Student: The target is the N-terminal of MaoC-like dehydratase domain-containing protein from Alphaproteobacteria.

Target sequence: MSMPEPDRRMGGWTGVGYDDIEVGRTYPPQPLPVLADDVARFYRSIGEMRPAPEIGTRIPAFLLNEIRALKKQMKFPPGVLHAQEEIEMHSAARLGEPLMVSITITNKYIRNDKRFIVFDQHVRCATDQRSIMTIKHILYWPC

Starting minibinder: SDLDELDFDQIVVVYPKKIDVGASVDIDLAGGIKIKVEVLENKDGNPVFRQTIDYGLKFSLDEARRALKILLEPPNDDDYLKIIKFRN

Every structure and binding outcome here comes from prediction rather than measurement.

Tell me if mutating the binder's leucine 57 to proline and proline 74 to alanine compromises binding.

Tutor: Yes, predicted binding is badly compromised. Leu57 rests against the target's Ala83, Lys114 and Phe116, whereas Pro57 only grazes Asn112. Ala74 loses the proline's contact with target Arg58, and the binder docks differently. Either mutation could be responsible.

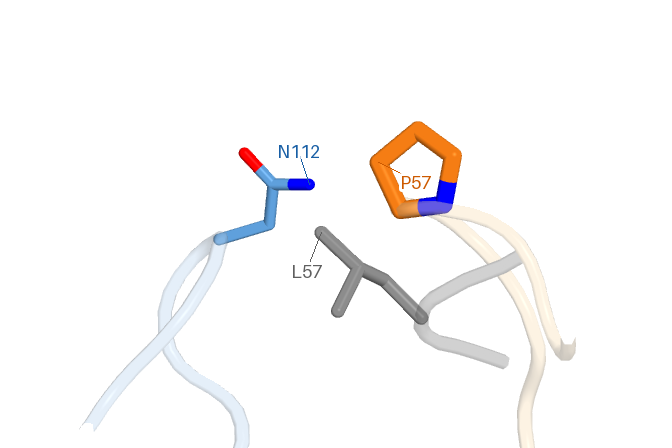
Leucine 57 to proline near target Asn112, with the earlier binder overlaid on the new pose, the old side chain gray, the new one orange and the target blue. Here and below, any dashes link polar atoms that lie close in one sampled model; the text counts only contacts that most of the models share.

Student: Could leucine 40 to asparagine, with phenylalanine 59 to valine, cost the binder some of its grip?

Tutor: Yes, the modelled grip loosens sharply. Strand residue Leu40 lies against target Glu88, while Asn40 has no lasting partner. Val59 keeps the loop's backbone hydrogen bond to target His82, but binder Leu71 loses the target's Tyr43 and Ile46. The two mutations' effects can't be separated here.

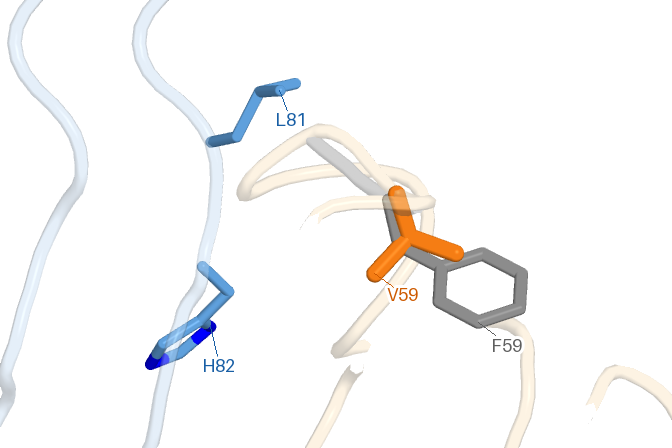
Phenylalanine 59 to valine, beside target Leu81 and His82.

Student: Could glutamate 73 to lysine, with tyrosine 80 to phenylalanine, boost affinity?

Tutor: No, predicted binding stays about level. In a binder loop, Glu73 hydrogen-bonds to target Tyr43 and forms a salt bridge with target Arg50. Lys73 instead puts a positive charge near that arginine, and neither residue at position 80 holds a steady contact. New contacts elsewhere, such as binder Leu72 with target Met89, may compensate. The starting design is kept.

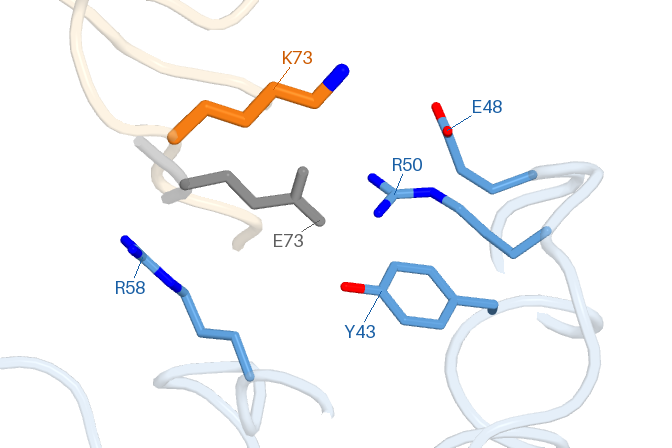
Glutamate 73 to lysine, with target Tyr43, Glu48, Arg50 and Arg58.

Student: Is leucine 61 to glutamate an improvement or a regression over the best design so far?

Tutor: A large predicted regression. From the binder's helix, Leu61 nestles among the target's Ile67, Phe76, His82 and Leu139. With glutamate, no reliable pose emerges, probably because this mostly nonpolar patch offers a carboxylate little in exchange for the water it must shed.

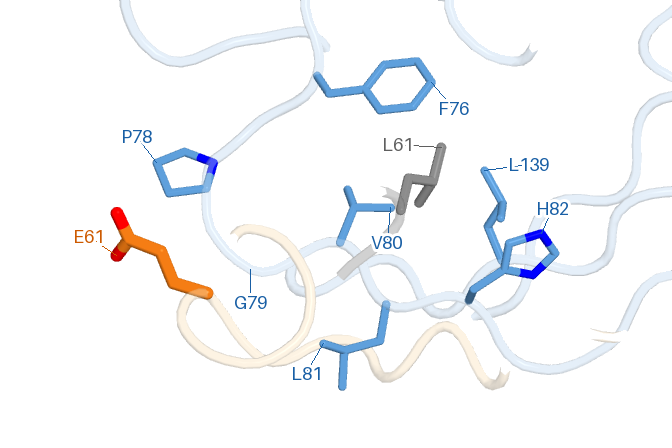
Leucine 61 to glutamate, overlaid on the earlier pose near target Phe76, His82 and Leu139.

Student: Tell me if arginine 50 to leucine compromises binding.

Tutor: Yes, severely, in the prediction. The binder's Arg50 sits on the strand that pairs with a target strand, and forms salt bridges with target Glu86 and Glu88. Leucine still touches Glu86 but can't pair with either charge, and the pose shifts. That acidic pair seems to need a positive partner.

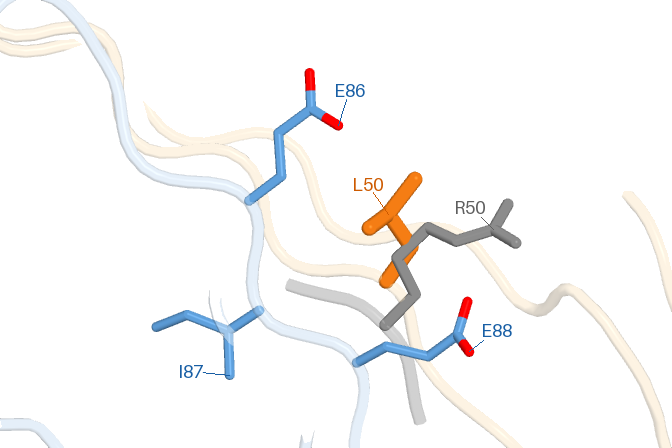
Arginine 50 to leucine, opposite target Glu86, Ile87 and Glu88.

Student: Could isoleucine 70 to arginine loosen the binder's grip?

Tutor: Yes, the computed grip is far weaker. This strand isoleucine only brushes target Phe42 and Phe62, and arginine still brushes Phe42, so its own contacts explain little. The binder shifts, however, and loses contacts elsewhere, including its Leu61 with target Leu139. Perhaps a long, charged side chain fits poorly beside those rings.

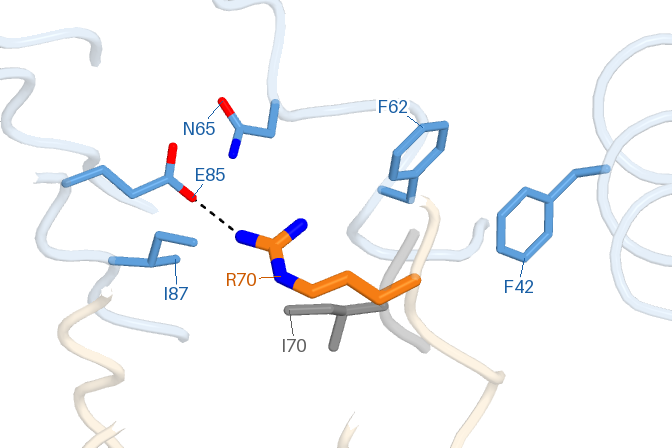
Isoleucine 70 to arginine, near target Phe42, Phe62 and Ile87.

Student: Could leucine 71 to histidine boost binding?

Tutor: No, it is expected to stay roughly level. On the same binder strand, Leu71 lies against target Phe42, Tyr43 and Ile46. Histidine keeps these and adds Pro60, suggesting that its ring can cover the same surface. The best design so far retains leucine.

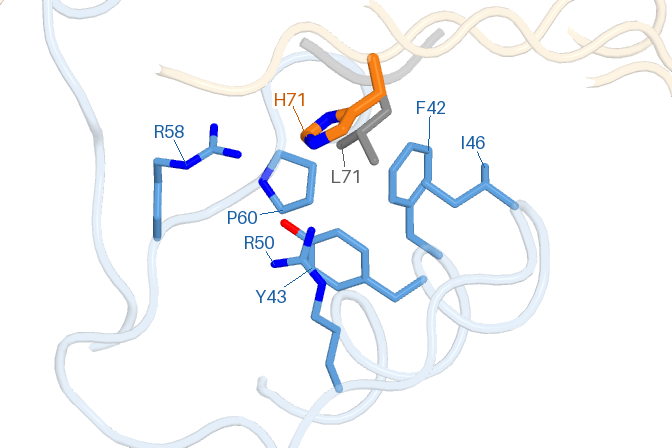
Leucine 71 to histidine, with target Phe42, Tyr43, Ile46 and Pro60.

Student: Is the variant with tyrosine 55 to arginine and serine 60 to isoleucine an improvement or a regression?

Tutor: A steep regression, as modelled. Arg55 keeps the loop's backbone bond to target Ala83 but lacks tyrosine's packing against Glu85. Ser60 hardly meets the target, whereas Ile60 reaches its Leu81, Ala83 and Tyr140. Yet the pose shifts, and binder Leu61 leaves target Ile67 and His82. The new packing may come at the expense of more useful contacts.

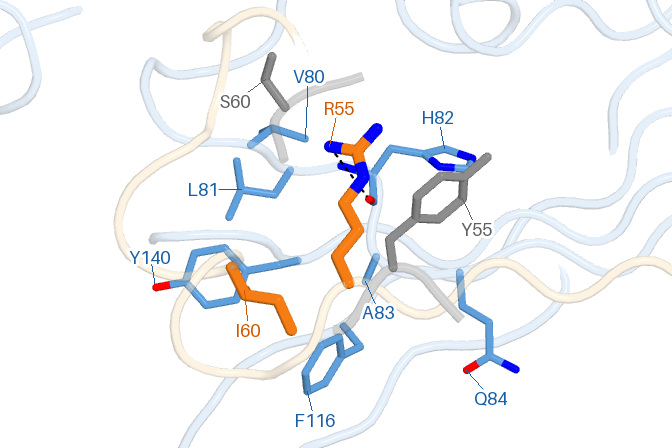
Tyrosine 55 to arginine and serine 60 to isoleucine, near target Leu81, His82, Ala83 and Tyr140.

Student: Tell me if leucine 57 to valine, with phenylalanine 59 to tyrosine, compromises binding.

Tutor: It doesn't; predicted binding strengthens, and this becomes the best design so far. Val57 keeps target Ala83 and trades Lys114 and Phe116 for Leu81 and Tyr140, a surface that may suit a compact nonpolar side chain. Tyr59 preserves the backbone bond to target His82. Elsewhere, binder Leu72 gains target Ala61 and Met89. The credit belongs to the pair of mutations.

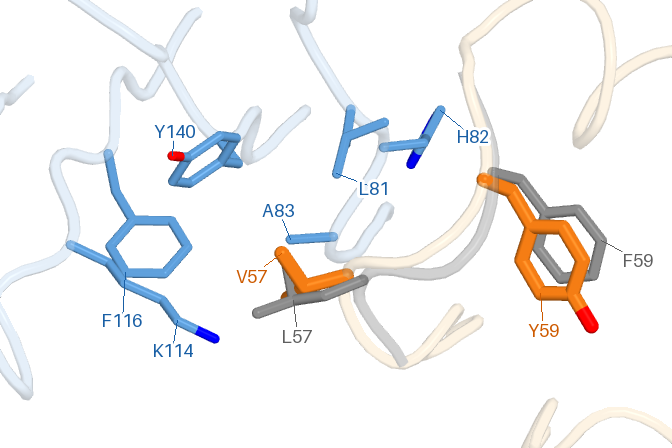
Leucine 57 to valine and phenylalanine 59 to tyrosine, with target Leu81, His82, Ala83, Phe116 and Tyr140.

Student: Could changing that new tyrosine 59 to leucine cost some grip?

Tutor: Yes, the predicted grip loosens greatly. The backbone bond to target His82 survives, so the direct contact doesn't explain it. Nearby, binder Leu61 loses target Ile67, and binder Arg65 loses its hydrogen bond to target Phe62's backbone. An aromatic ring at 59 may help position the helix, which would also fit the earlier valine variant.

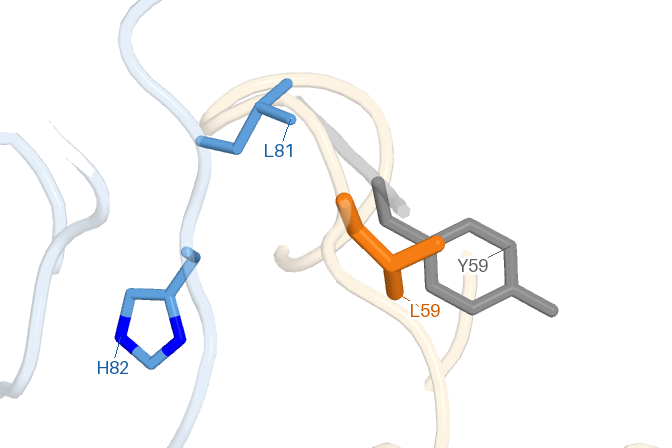
Tyrosine 59 to leucine, beside target Leu81 and His82.

Student: Could proline 74 to glutamine boost affinity?

Tutor: No, computed binding falls a long way. In this design Pro74 only skims the target's Arg58, Met89 and Ala92, yet the glutamine variant can't be placed with confidence. Such light contacts hardly account for that. Proline restricts the backbone, so it may hold this binder loop in shape.

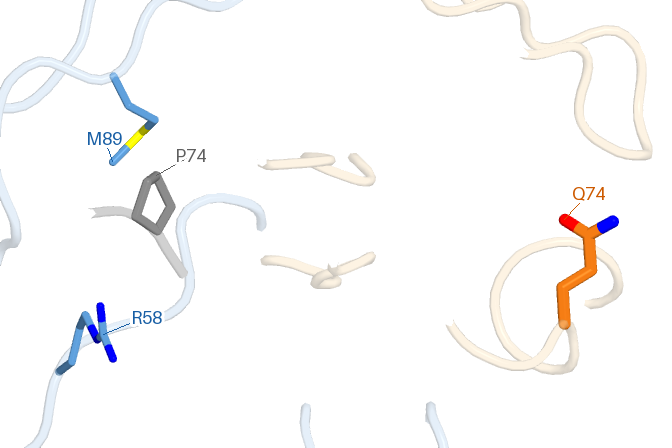
Proline 74 to glutamine, overlaid on the earlier pose near target Arg58 and Met89.

Student: Is glutamate 5 to lysine an improvement or a regression?

Tutor: A predicted improvement, and it is carried forward. Near the binder's amino terminus, Glu5 grazes target Ser45, while Lys5 has no persistent contact. Elsewhere, binder Val57 gains a backbone bond to target His82 and binder Lys69 settles against Ser45, though binder Leu71 loses target Tyr43. The charge reversal may act indirectly, but the contacts leave the reason open.

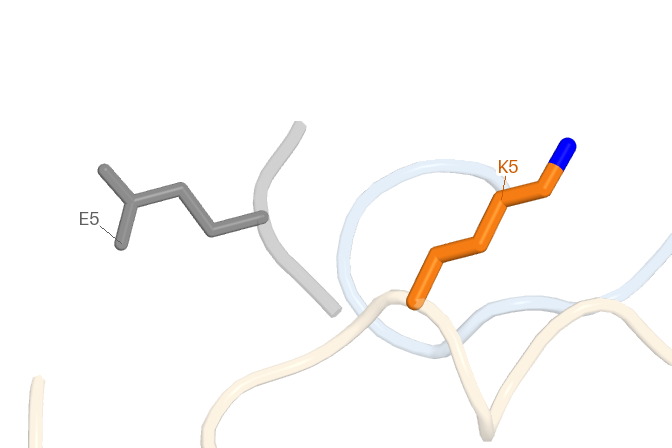
Glutamate 5 to lysine, with the earlier binder overlaid on the new pose and no target residue close enough to draw.

Student: Tell me if leucine 6 to serine, with leucine 61 to glutamate, compromises binding.

Tutor: Yes, modelled binding suffers heavily. Ser6 gives up leucine's contact with target Ile46. Glu61 keeps target Phe76 and finds a salt bridge with target Lys71, but loses Ile67 and His82. The new charge pair apparently can't make up for the packing lost at the two sites.

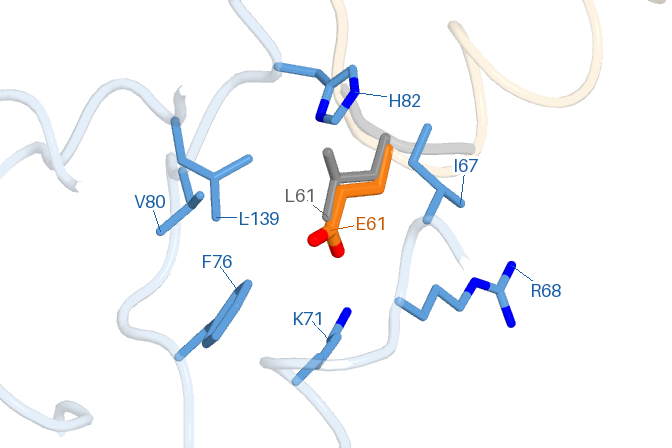
Leucine 61 to glutamate, with target Ile67, Lys71, Phe76 and His82.

Student: Could valine 48 to phenylalanine cost the binder some grip?

Tutor: Yes, the predicted grip loosens, though less drastically. Val48, on the binder's pairing strand, just reaches target Met89, whereas phenylalanine lies against Glu88 and His90. Target Ile46 meanwhile loses binder Leu6 and Ile84 and gains Ile11. The ring's polar neighbors may offer it little, but the contacts give no clear cause.

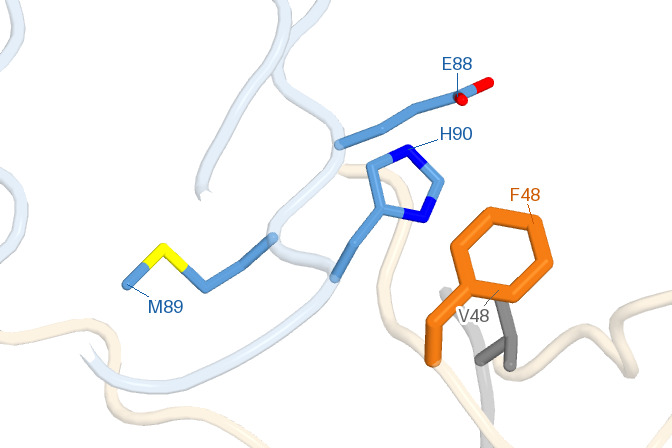
Valine 48 to phenylalanine, beside target Glu88, Met89 and His90.

Student: Could proline 74 to methionine boost binding?

Tutor: No, it is expected to reduce binding sharply. In the best design so far, Pro74 leans on target Arg58. Methionine finds no steady partner, and the binder adopts another pose. Alanine, glutamine and methionine have all appeared here in much poorer variants, which suggests that proline's rigidity matters more than polarity.

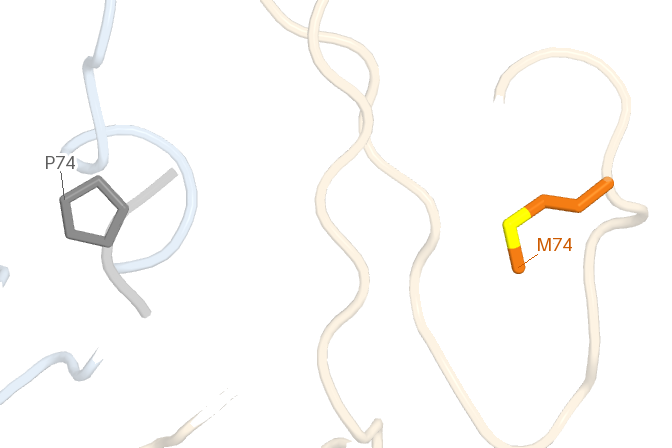
Proline 74 to methionine, with the earlier binder overlaid on the new pose and no target residue near enough to show.

Student: Is serine 60 to aspartate, with leucine 61 to glutamate, an improvement or a regression?

Tutor: A major regression in predicted binding. Asp60, like serine, only brushes target Val80 and Leu81. Glu61 lies against the target's Arg68 and Phe76 but loses Ile67 and His82, and the binder shifts. Given its earlier showing alone, glutamate is the likelier cause, though aspartate may contribute.

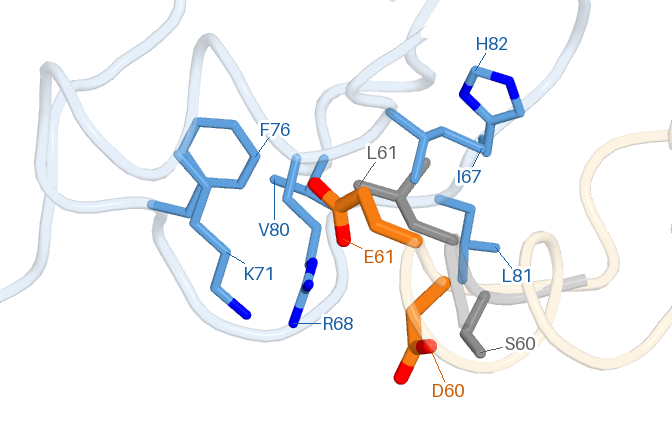
Serine 60 to aspartate and leucine 61 to glutamate, near target Ile67, Arg68, Phe76, Val80 and Leu81.

Student: Tell me if leucine 61 to glutamate alone compromises binding in the best design so far.

Tutor: Yes, computed binding is far weaker. Glu61 touches target Phe76 and Leu139 but gives up leucine's contacts with Ile67 and His82, and binder Val57 loses its backbone bond to His82. This mutation is therefore enough by itself, probably because it puts a charge on a nonpolar patch.

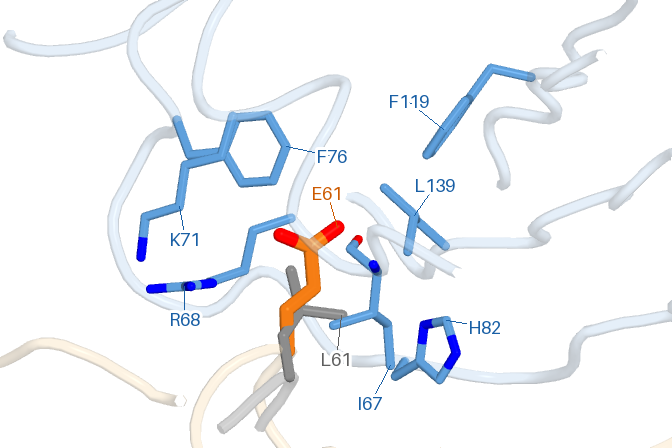
Leucine 61 to glutamate, with target Ile67, Phe76, His82 and Leu139.

Student: Which design comes out best overall?

Tutor: The one combining glutamate 5 to lysine, leucine 57 to valine and phenylalanine 59 to tyrosine. It is predicted to bind far better than the start, with a confidently modelled interface.

Final sequence: SDLDKLDFDQIVVVYPKKIDVGASVDIDLAGGIKIKVEVLENKDGNPVFRQTIDYGVKYSLDEARRALKILLEPPNDDDYLKIIKFRN

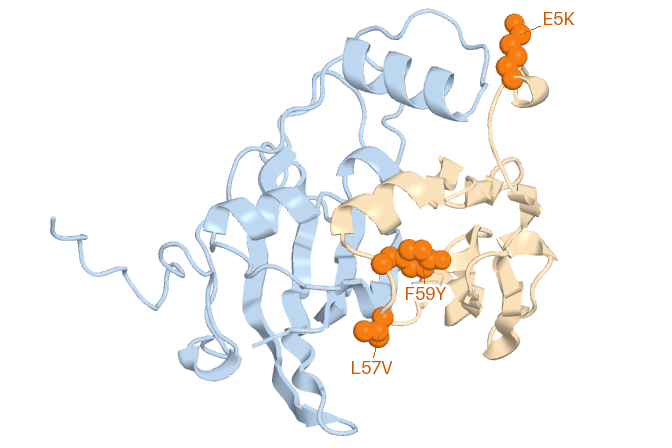
The final complex, with the target pale blue, the binder pale orange and the side chains that differ from the start as orange spheres.

Student: What does this target want from a binder?

Tutor: The predictions favor backbone pairing along the target strand from His82 to Ile87, supplied by binder Gln51, Ile53, Tyr55, Val57 and Tyr59. Alongside it, they favor a positive side chain at binder position 50, facing target Glu86 and Glu88, and compact valine at 57 together with aromatic tyrosine at 59.

They also favor nonpolar cover, with binder Leu61 on target Ile67, Phe76 and His82, and binder Leu71 on target Phe42 and Ile46, where histidine does about as well. Proline is preferred at 74, and lysine over glutamate at 5, both perhaps for indirect reasons.

The mutations to avoid, by these predictions, are glutamate at 61, leucine at 50 or 59, arginine at 70, phenylalanine at 48 and replacements of Pro74. An added contact is no guarantee of better predicted binding, especially when the existing packing is disturbed.